A binder for this site has two chemical jobs: to offer hydrogen-bond partners to the backbone of an exposed strand, and to cover a neighbouring surface where nonpolar side chains lie beside a glutamate. The target is a putative (3R)-hydroxymyristoyl-(acyl-carrier-protein) dehydratase from Paenibacillus.

Target sequence: MSEELIHIQDVLPHRSPFLLLDGVTGYETSQWAKGYKLVTSSEWFITEANPYMPPMLIVESLAQLAAFAAIDKRGISYLTNLNGVRFHSLAKPGDRIDLYFEVVKRRRGYILGSGRATVGERLVAEAEEIVSLDQ

Starting minibinder, 73 residues: MDLSRLIEKEIVSDIDGDPKRKRYTFKVPSDDHHLALMAVAQRIAAVPGAVKREADMELVGDYLIFIVEVELN

All structures and binding outcomes here are computed, and none comes from an assay. Each variant carries one or more swaps in the binder and is compared with the parent sequence, the best design up to that point.

## Variant 1: S30G

Predicted binding after S30G is about unchanged. The loop serine only grazes target Y78, whereas glycine hydrogen-bonds to it through the backbone. The new bond brings no evident advantage, and serine stays.

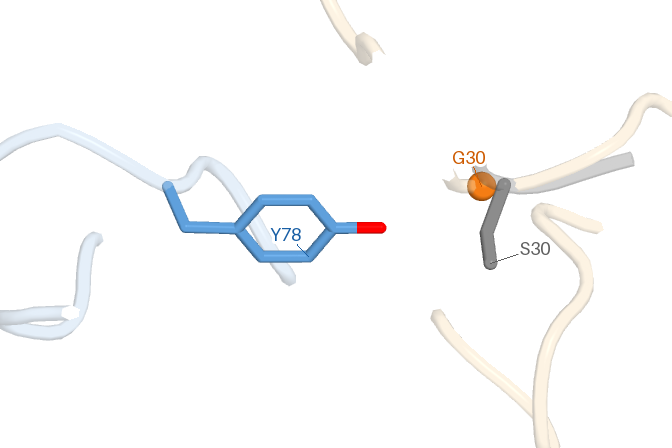
S30G beside target Y78, with old side chains gray, new ones orange and target residues blue. Dashes in these pictures mark polar contacts in a single prediction; the text follows the consensus of the predictions, so the two can differ.

## Variant 2: E54Q/L64Q

For E54Q/L64Q, modelled binding remains much like that of the parent sequence. On binder strand 3, Q54 turns a marginal contact with target R86 into packing and a hydrogen bond. Position 64, on strand 4, skims target L79 either way. Neither swap is kept.

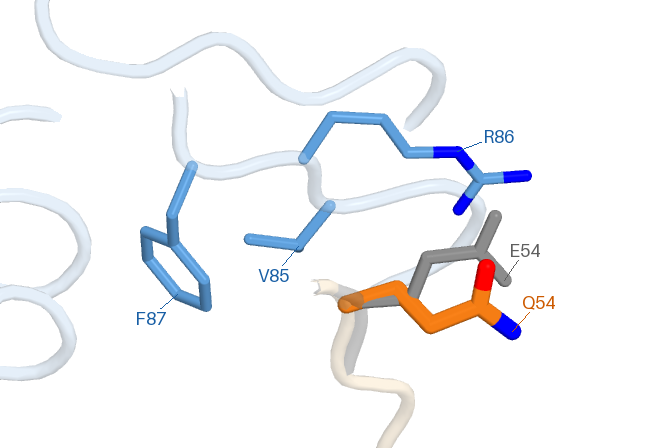
E54Q with target V85, R86 and F87.

## Variant 3: E54N/D56M

Computed affinity after E54N/D56M stands above that of the parent sequence. Binder position 56 gives up a hydrogen bond to the backbone of target G84, and both new side chains only brush the target strand. Removing two negative charges may help, but the contacts do not explain the gain or separate the swaps. Both carry forward.

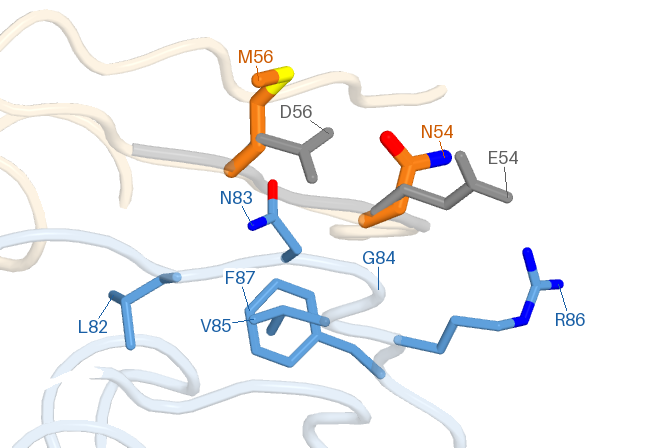
E54N/D56M along target L82 through F87.

## Variant 4: L37K

Under L37K, the interface is expected to become far weaker. The leucine, on binder helix 1, rests against target M56 and E60; with lysine, no reliable bound arrangement emerges. Burying a charge probably costs more than the nearby glutamate can repay. Leucine stays.

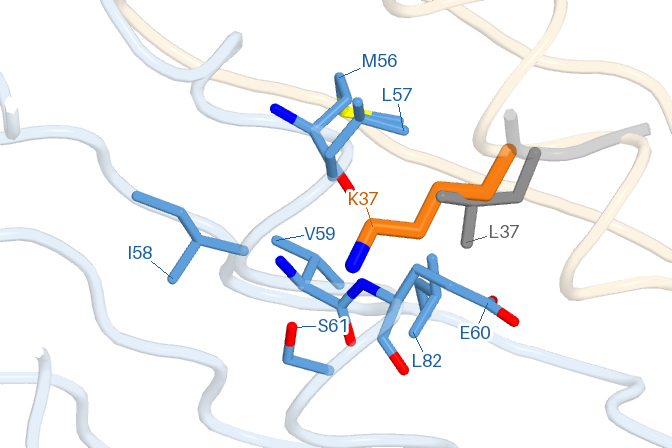
L37K overlaid on the parent pose, near target M56, E60 and L82.

## Variant 5: Q42L

Binding after Q42L is predicted to be essentially the same. Either side chain lies against target W44 from helix 1, while binder M1 loses contact with target P17 and W44. Extra hydrophobicity here seems to offer no net benefit, and the swap is dropped.

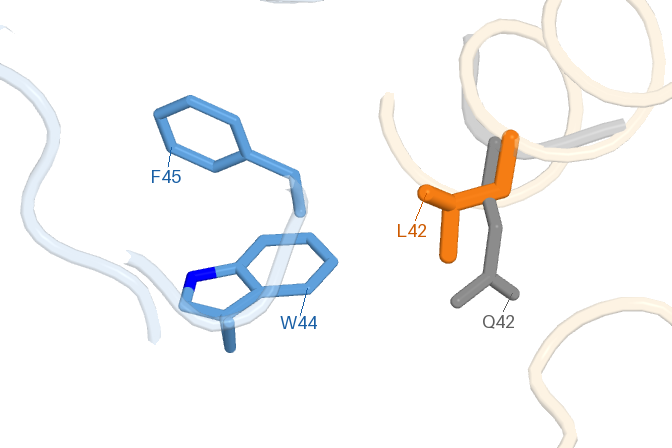
Q42L with target W44 and F45.

## Variant 6: I44M

With I44M, modelled binding improves on the parent sequence. Neither residue at this helix 1 position keeps a steady contact with the target, so the cause is unclear. An effect on the binder's own packing is possible. The swap carries forward.

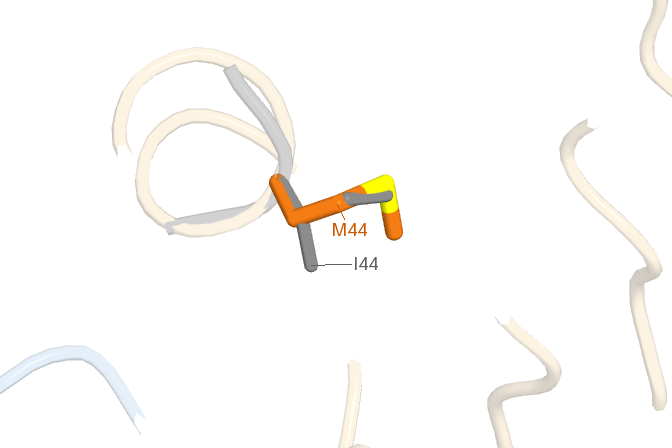
I44M, with no target residue near enough to draw.

## Variant 7: H33F

Predicted affinity after H33F stands level with that of the parent sequence. Phenylalanine preserves helix 1 packing against target Y78 and L79 but cannot make histidine's hydrogen bond to the L79 backbone. The nonpolar ring may offset that loss. Histidine remains in the parent.

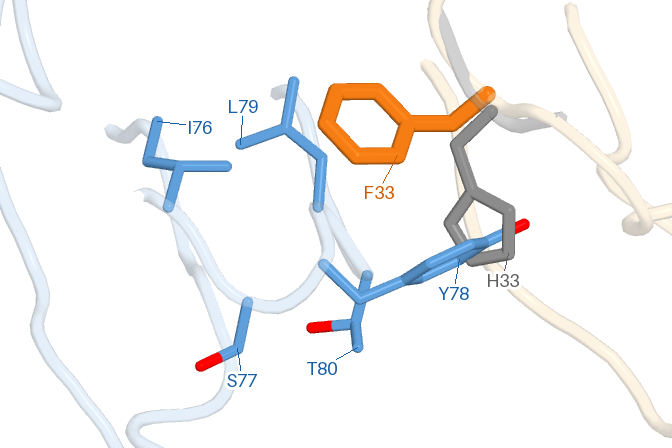
H33F beside target I76 through T80.

## Variant 8: M38S/A41T

Under M38S/A41T, the computed interface becomes much weaker, with no dependable placement of the binder. In the parent helix, M38 reaches target F18, L20, L57 and E60, and A41 sits against target M56 and L57. Serine probably leaves nonpolar surface uncovered, and branched threonine may crowd its neighbours. Either could be responsible; both are discarded.

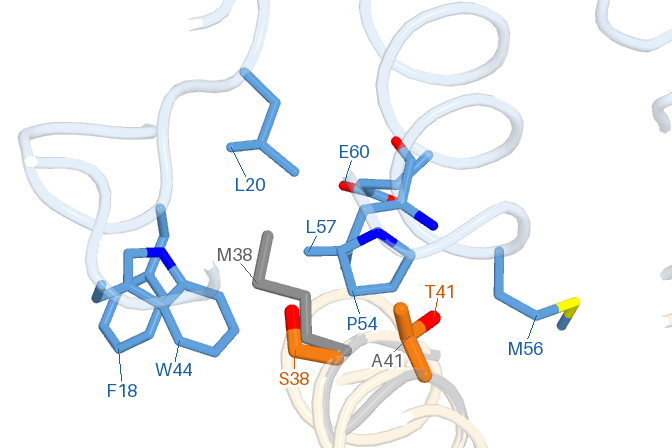
M38S/A41T overlaid on the parent pose, among target F18, L20, M56 and L57.

## Variant 9: H33L/M56S

Predicted binding after H33L/M56S is reduced. Binder L33 still meets target Y78 but loses both packing and the hydrogen bond at L79. Binder position 56 remains peripheral to target L82 and N83. The contacts point toward position 33, though neither swap is isolated. The parent stands.

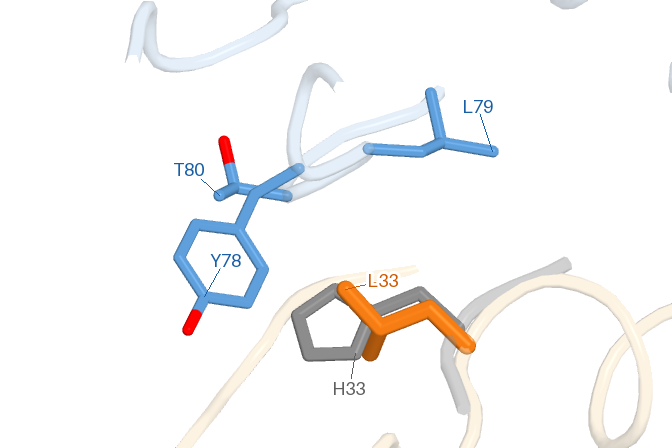
H33L with target Y78, L79 and T80.

## Variant 10: A55S

With A55S, modelled binding deteriorates sharply. On strand 3, alanine nestles among target M56, V85 and F87. Serine keeps the backbone bond to V85 but packs against F87 alone, and binder F66 also loses its packing against target M56. A hydroxyl is probably poorly satisfied in this nonpolar recess. Alanine stays.

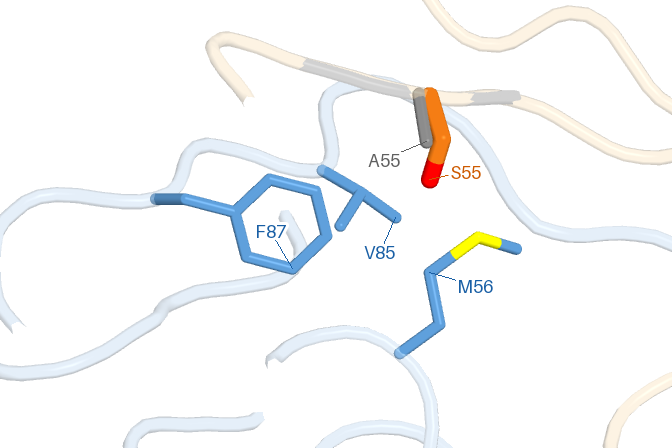
A55S among target M56, V85 and F87.

## Variant 11: H34M/E58L

Computed affinity after H34M/E58L falls far below that of the parent sequence, and no trustworthy complex forms. On helix 1, H34 hydrogen-bonds to target E60 and the S77 backbone, which methionine cannot reproduce. Binder E58 hardly meets target T80 and N81, so losing histidine is the likelier cause, though unproven. Both swaps are dropped.

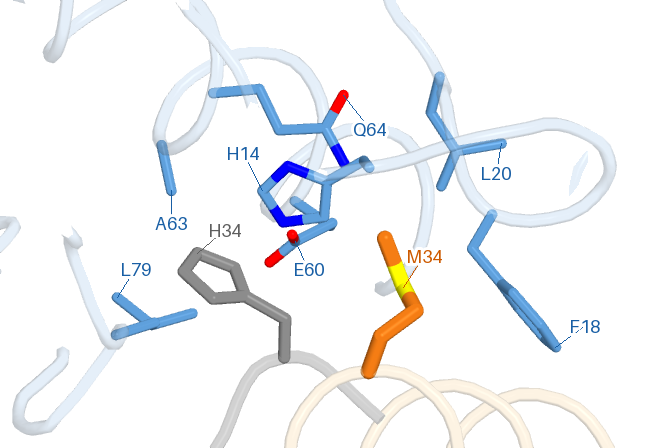
H34M near target H14, E60, A63 and Q64.

## Variant 12: A45T/M57Y

Under A45T/M57Y, the interface is predicted to weaken greatly, leaving the binder's position uncertain. In the parent, helix residue A45 touches target P54 and bonds through its backbone to N50, while strand residue M57 lies along target L79 through L82. Either bulkier replacement may be hard to accommodate. Neither is kept.

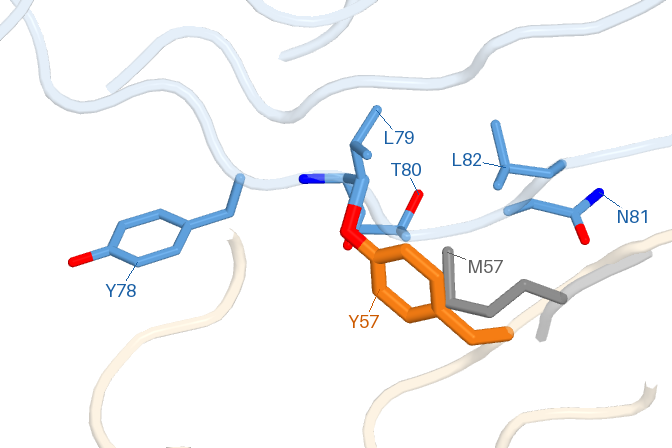
M57Y along target Y78 through L82.

## Variant 13: M57H

Modelled binding after M57H is greatly reduced. Histidine retains the backbone pairing with target L82 and adds a hydrogen bond to the L79 backbone, but both it and binder L59 lose packing against target T80. A rigid polar ring seems a poor substitute for flexible, nonpolar methionine, which stays.

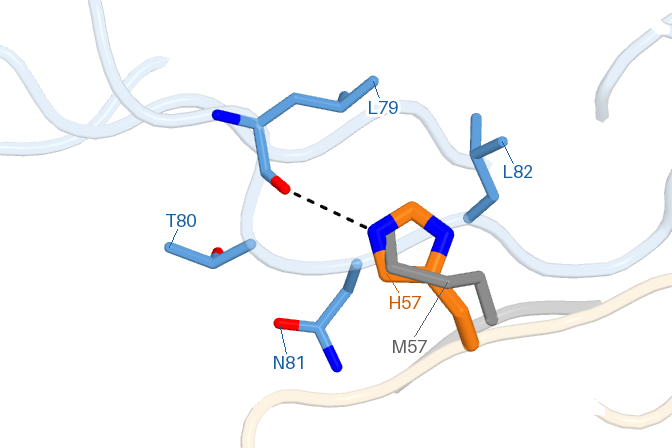
H57, from M57H, with target L79 through L82.

## Variant 14: H33S

For H33S, predicted binding improves relative to the parent sequence. Serine keeps the contacts with target Y78 and L79, including the hydrogen bond. Binder S30 gains a backbone bond to target Y78, H34 reaches target A63, and L37 reaches target V59, although Q42 and A55 lose some packing. The smaller side chain may let the helix settle closer. H33S carries forward.

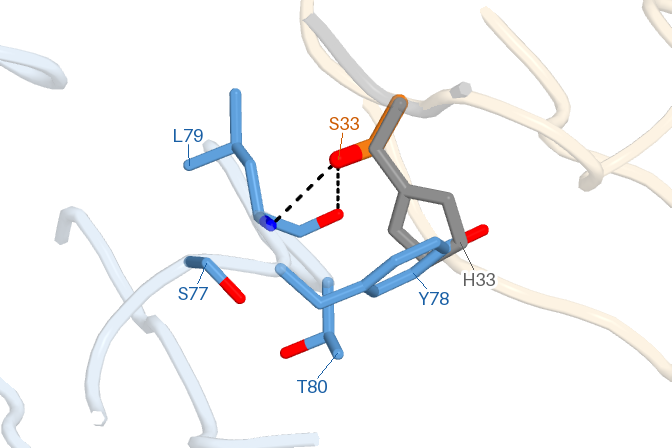
H33S beside target S77 through T80.

## Variant 15: F66L

Expected affinity after F66L is level with that of the parent sequence. In this parent, the strand 4 phenylalanine only brushes target M56, as does leucine. The ring appears dispensable, but the swap is not adopted.

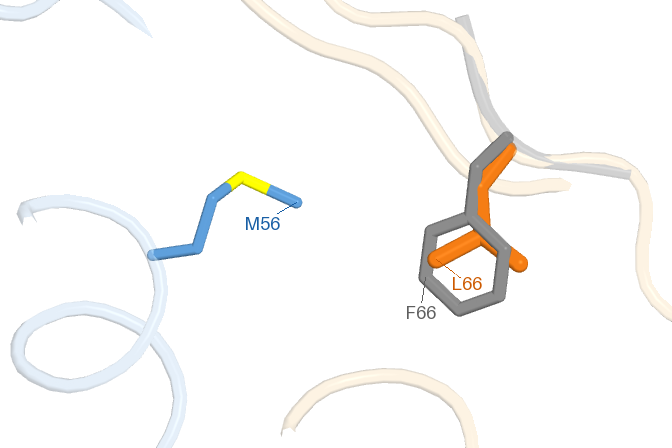
F66L near target M56.

## Variant 16: L37F

Under L37F, the modelled interface becomes weaker. Both side chains contact target M56, V59, E60 and L82, so no lost partner explains the decline. The broad, flat ring may fit this space less comfortably than leucine, which is retained.

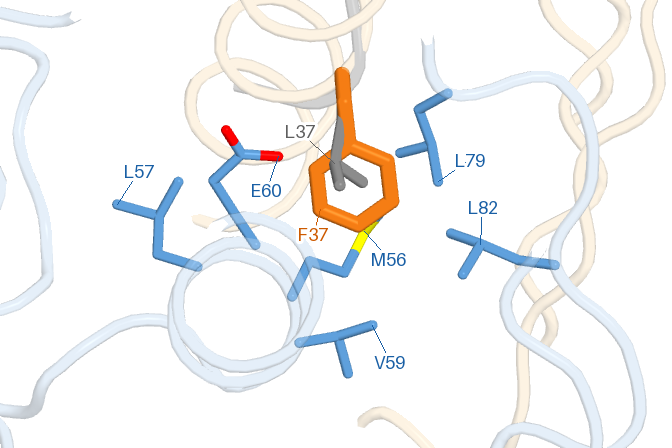
L37F among target M56, V59, E60 and L82.

## Variant 17: A41L/N54D

Binding after A41L/N54D is predicted to drop steeply. Binder D54 forms a salt bridge with target R86 and L41 extends to target P54, yet H34 and L37 lose target A63 and V59, respectively. Leucine may wedge the helix outward, although the added negative charge could also contribute. Both swaps are discarded.

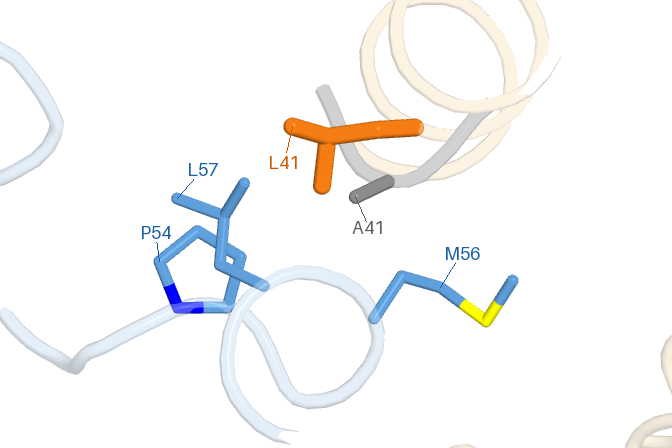
A41L against target P54, M56 and L57.

## Variant 18: A55R

With A55R, computed binding deteriorates severely. Position 55 leaves target V85 and F87 and bonds instead to target T29, while binder K52 and R53 lose their hold on F87. Arginine is probably too large and charged for alanine's recess, displacing the strand. The parent stands.

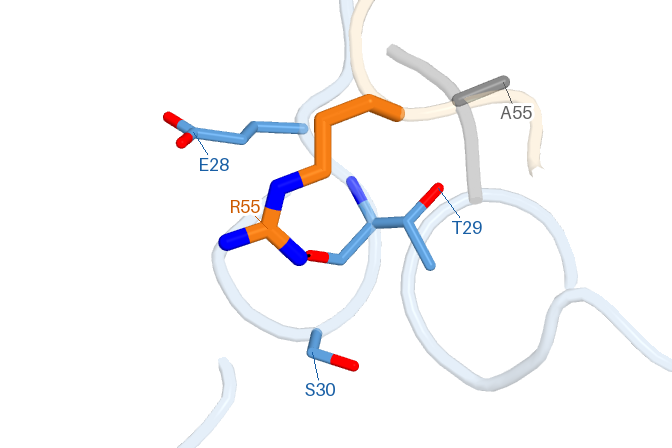
A55R near target E28, T29 and S30, with the old binder overlaid on the new pose.

## Variant 19: S33M/M57F

Predicted affinity after S33M/M57F stands far below that of the parent sequence. Binder M33 loses target Y78 and the hydrogen bond to L79. F57 keeps methionine's partners, but binder L37 and A55 lose target L82 and F87, respectively. Added bulk at either position may unseat the interface, and neither swap is kept.

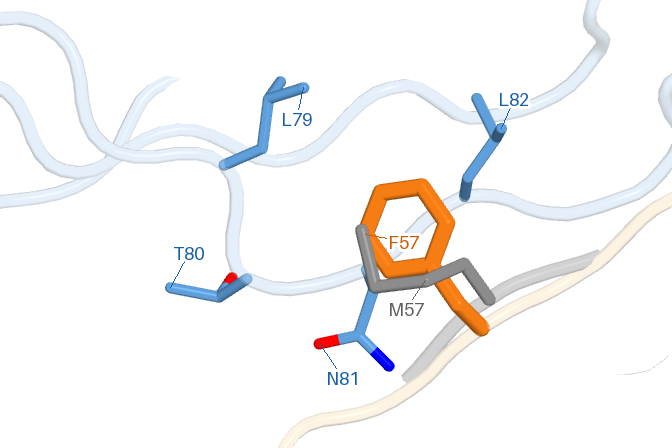
M57F along target L79 through L82.

## The resulting design

The best design overall is variant 14, carrying H33S/I44M/E54N/D56M. Its predicted binding is far better than the starting design's, and its interface is modelled with confidence.

Final sequence: MDLSRLIEKEIVSDIDGDPKRKRYTFKVPSDDSHLALMAVAQRMAAVPGAVKRNAMMELVGDYLIFIVEVELN

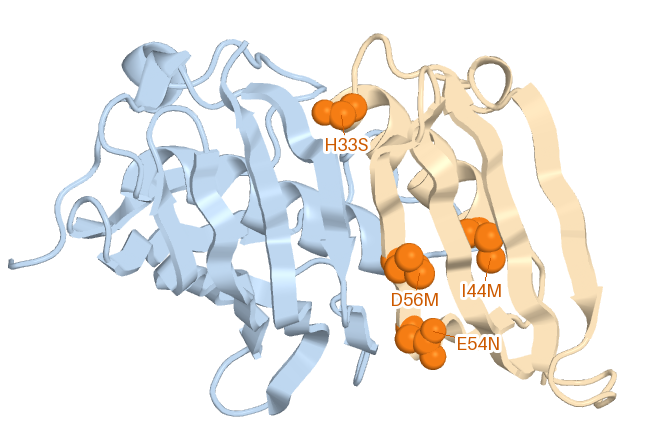
The final complex, with the target pale blue, the binder pale orange and side chains changed from the start as orange spheres.

## What this target wants

The predictions favor a binder strand paired with the target's edge, with backbone bonds from binder R53, A55, M57 and L59 to target F87, V85, L82 and T80, respectively. Binder position 55 does best small and nonpolar, and 57 with flexible methionine. Uncharged N54 and M56 are favored as a pair.

On the binder helix, they favor aliphatic L37 against target M56 and V59, and a small hydrogen-bonding serine at 33. Contacts and paired swaps also suggest keeping H34 as a polar partner for target E60, M38 over the nonpolar patch around target F18, and compact alanines at 41 and 45. Binder M44 helps without an evident contact.

The predictions argue against charge or an aromatic ring at 37, polar or bulky residues at 55, and histidine at 57, where other rings are also suspect. An added hydrogen bond or salt bridge is not expected to strengthen binding when the surrounding nonpolar fit suffers.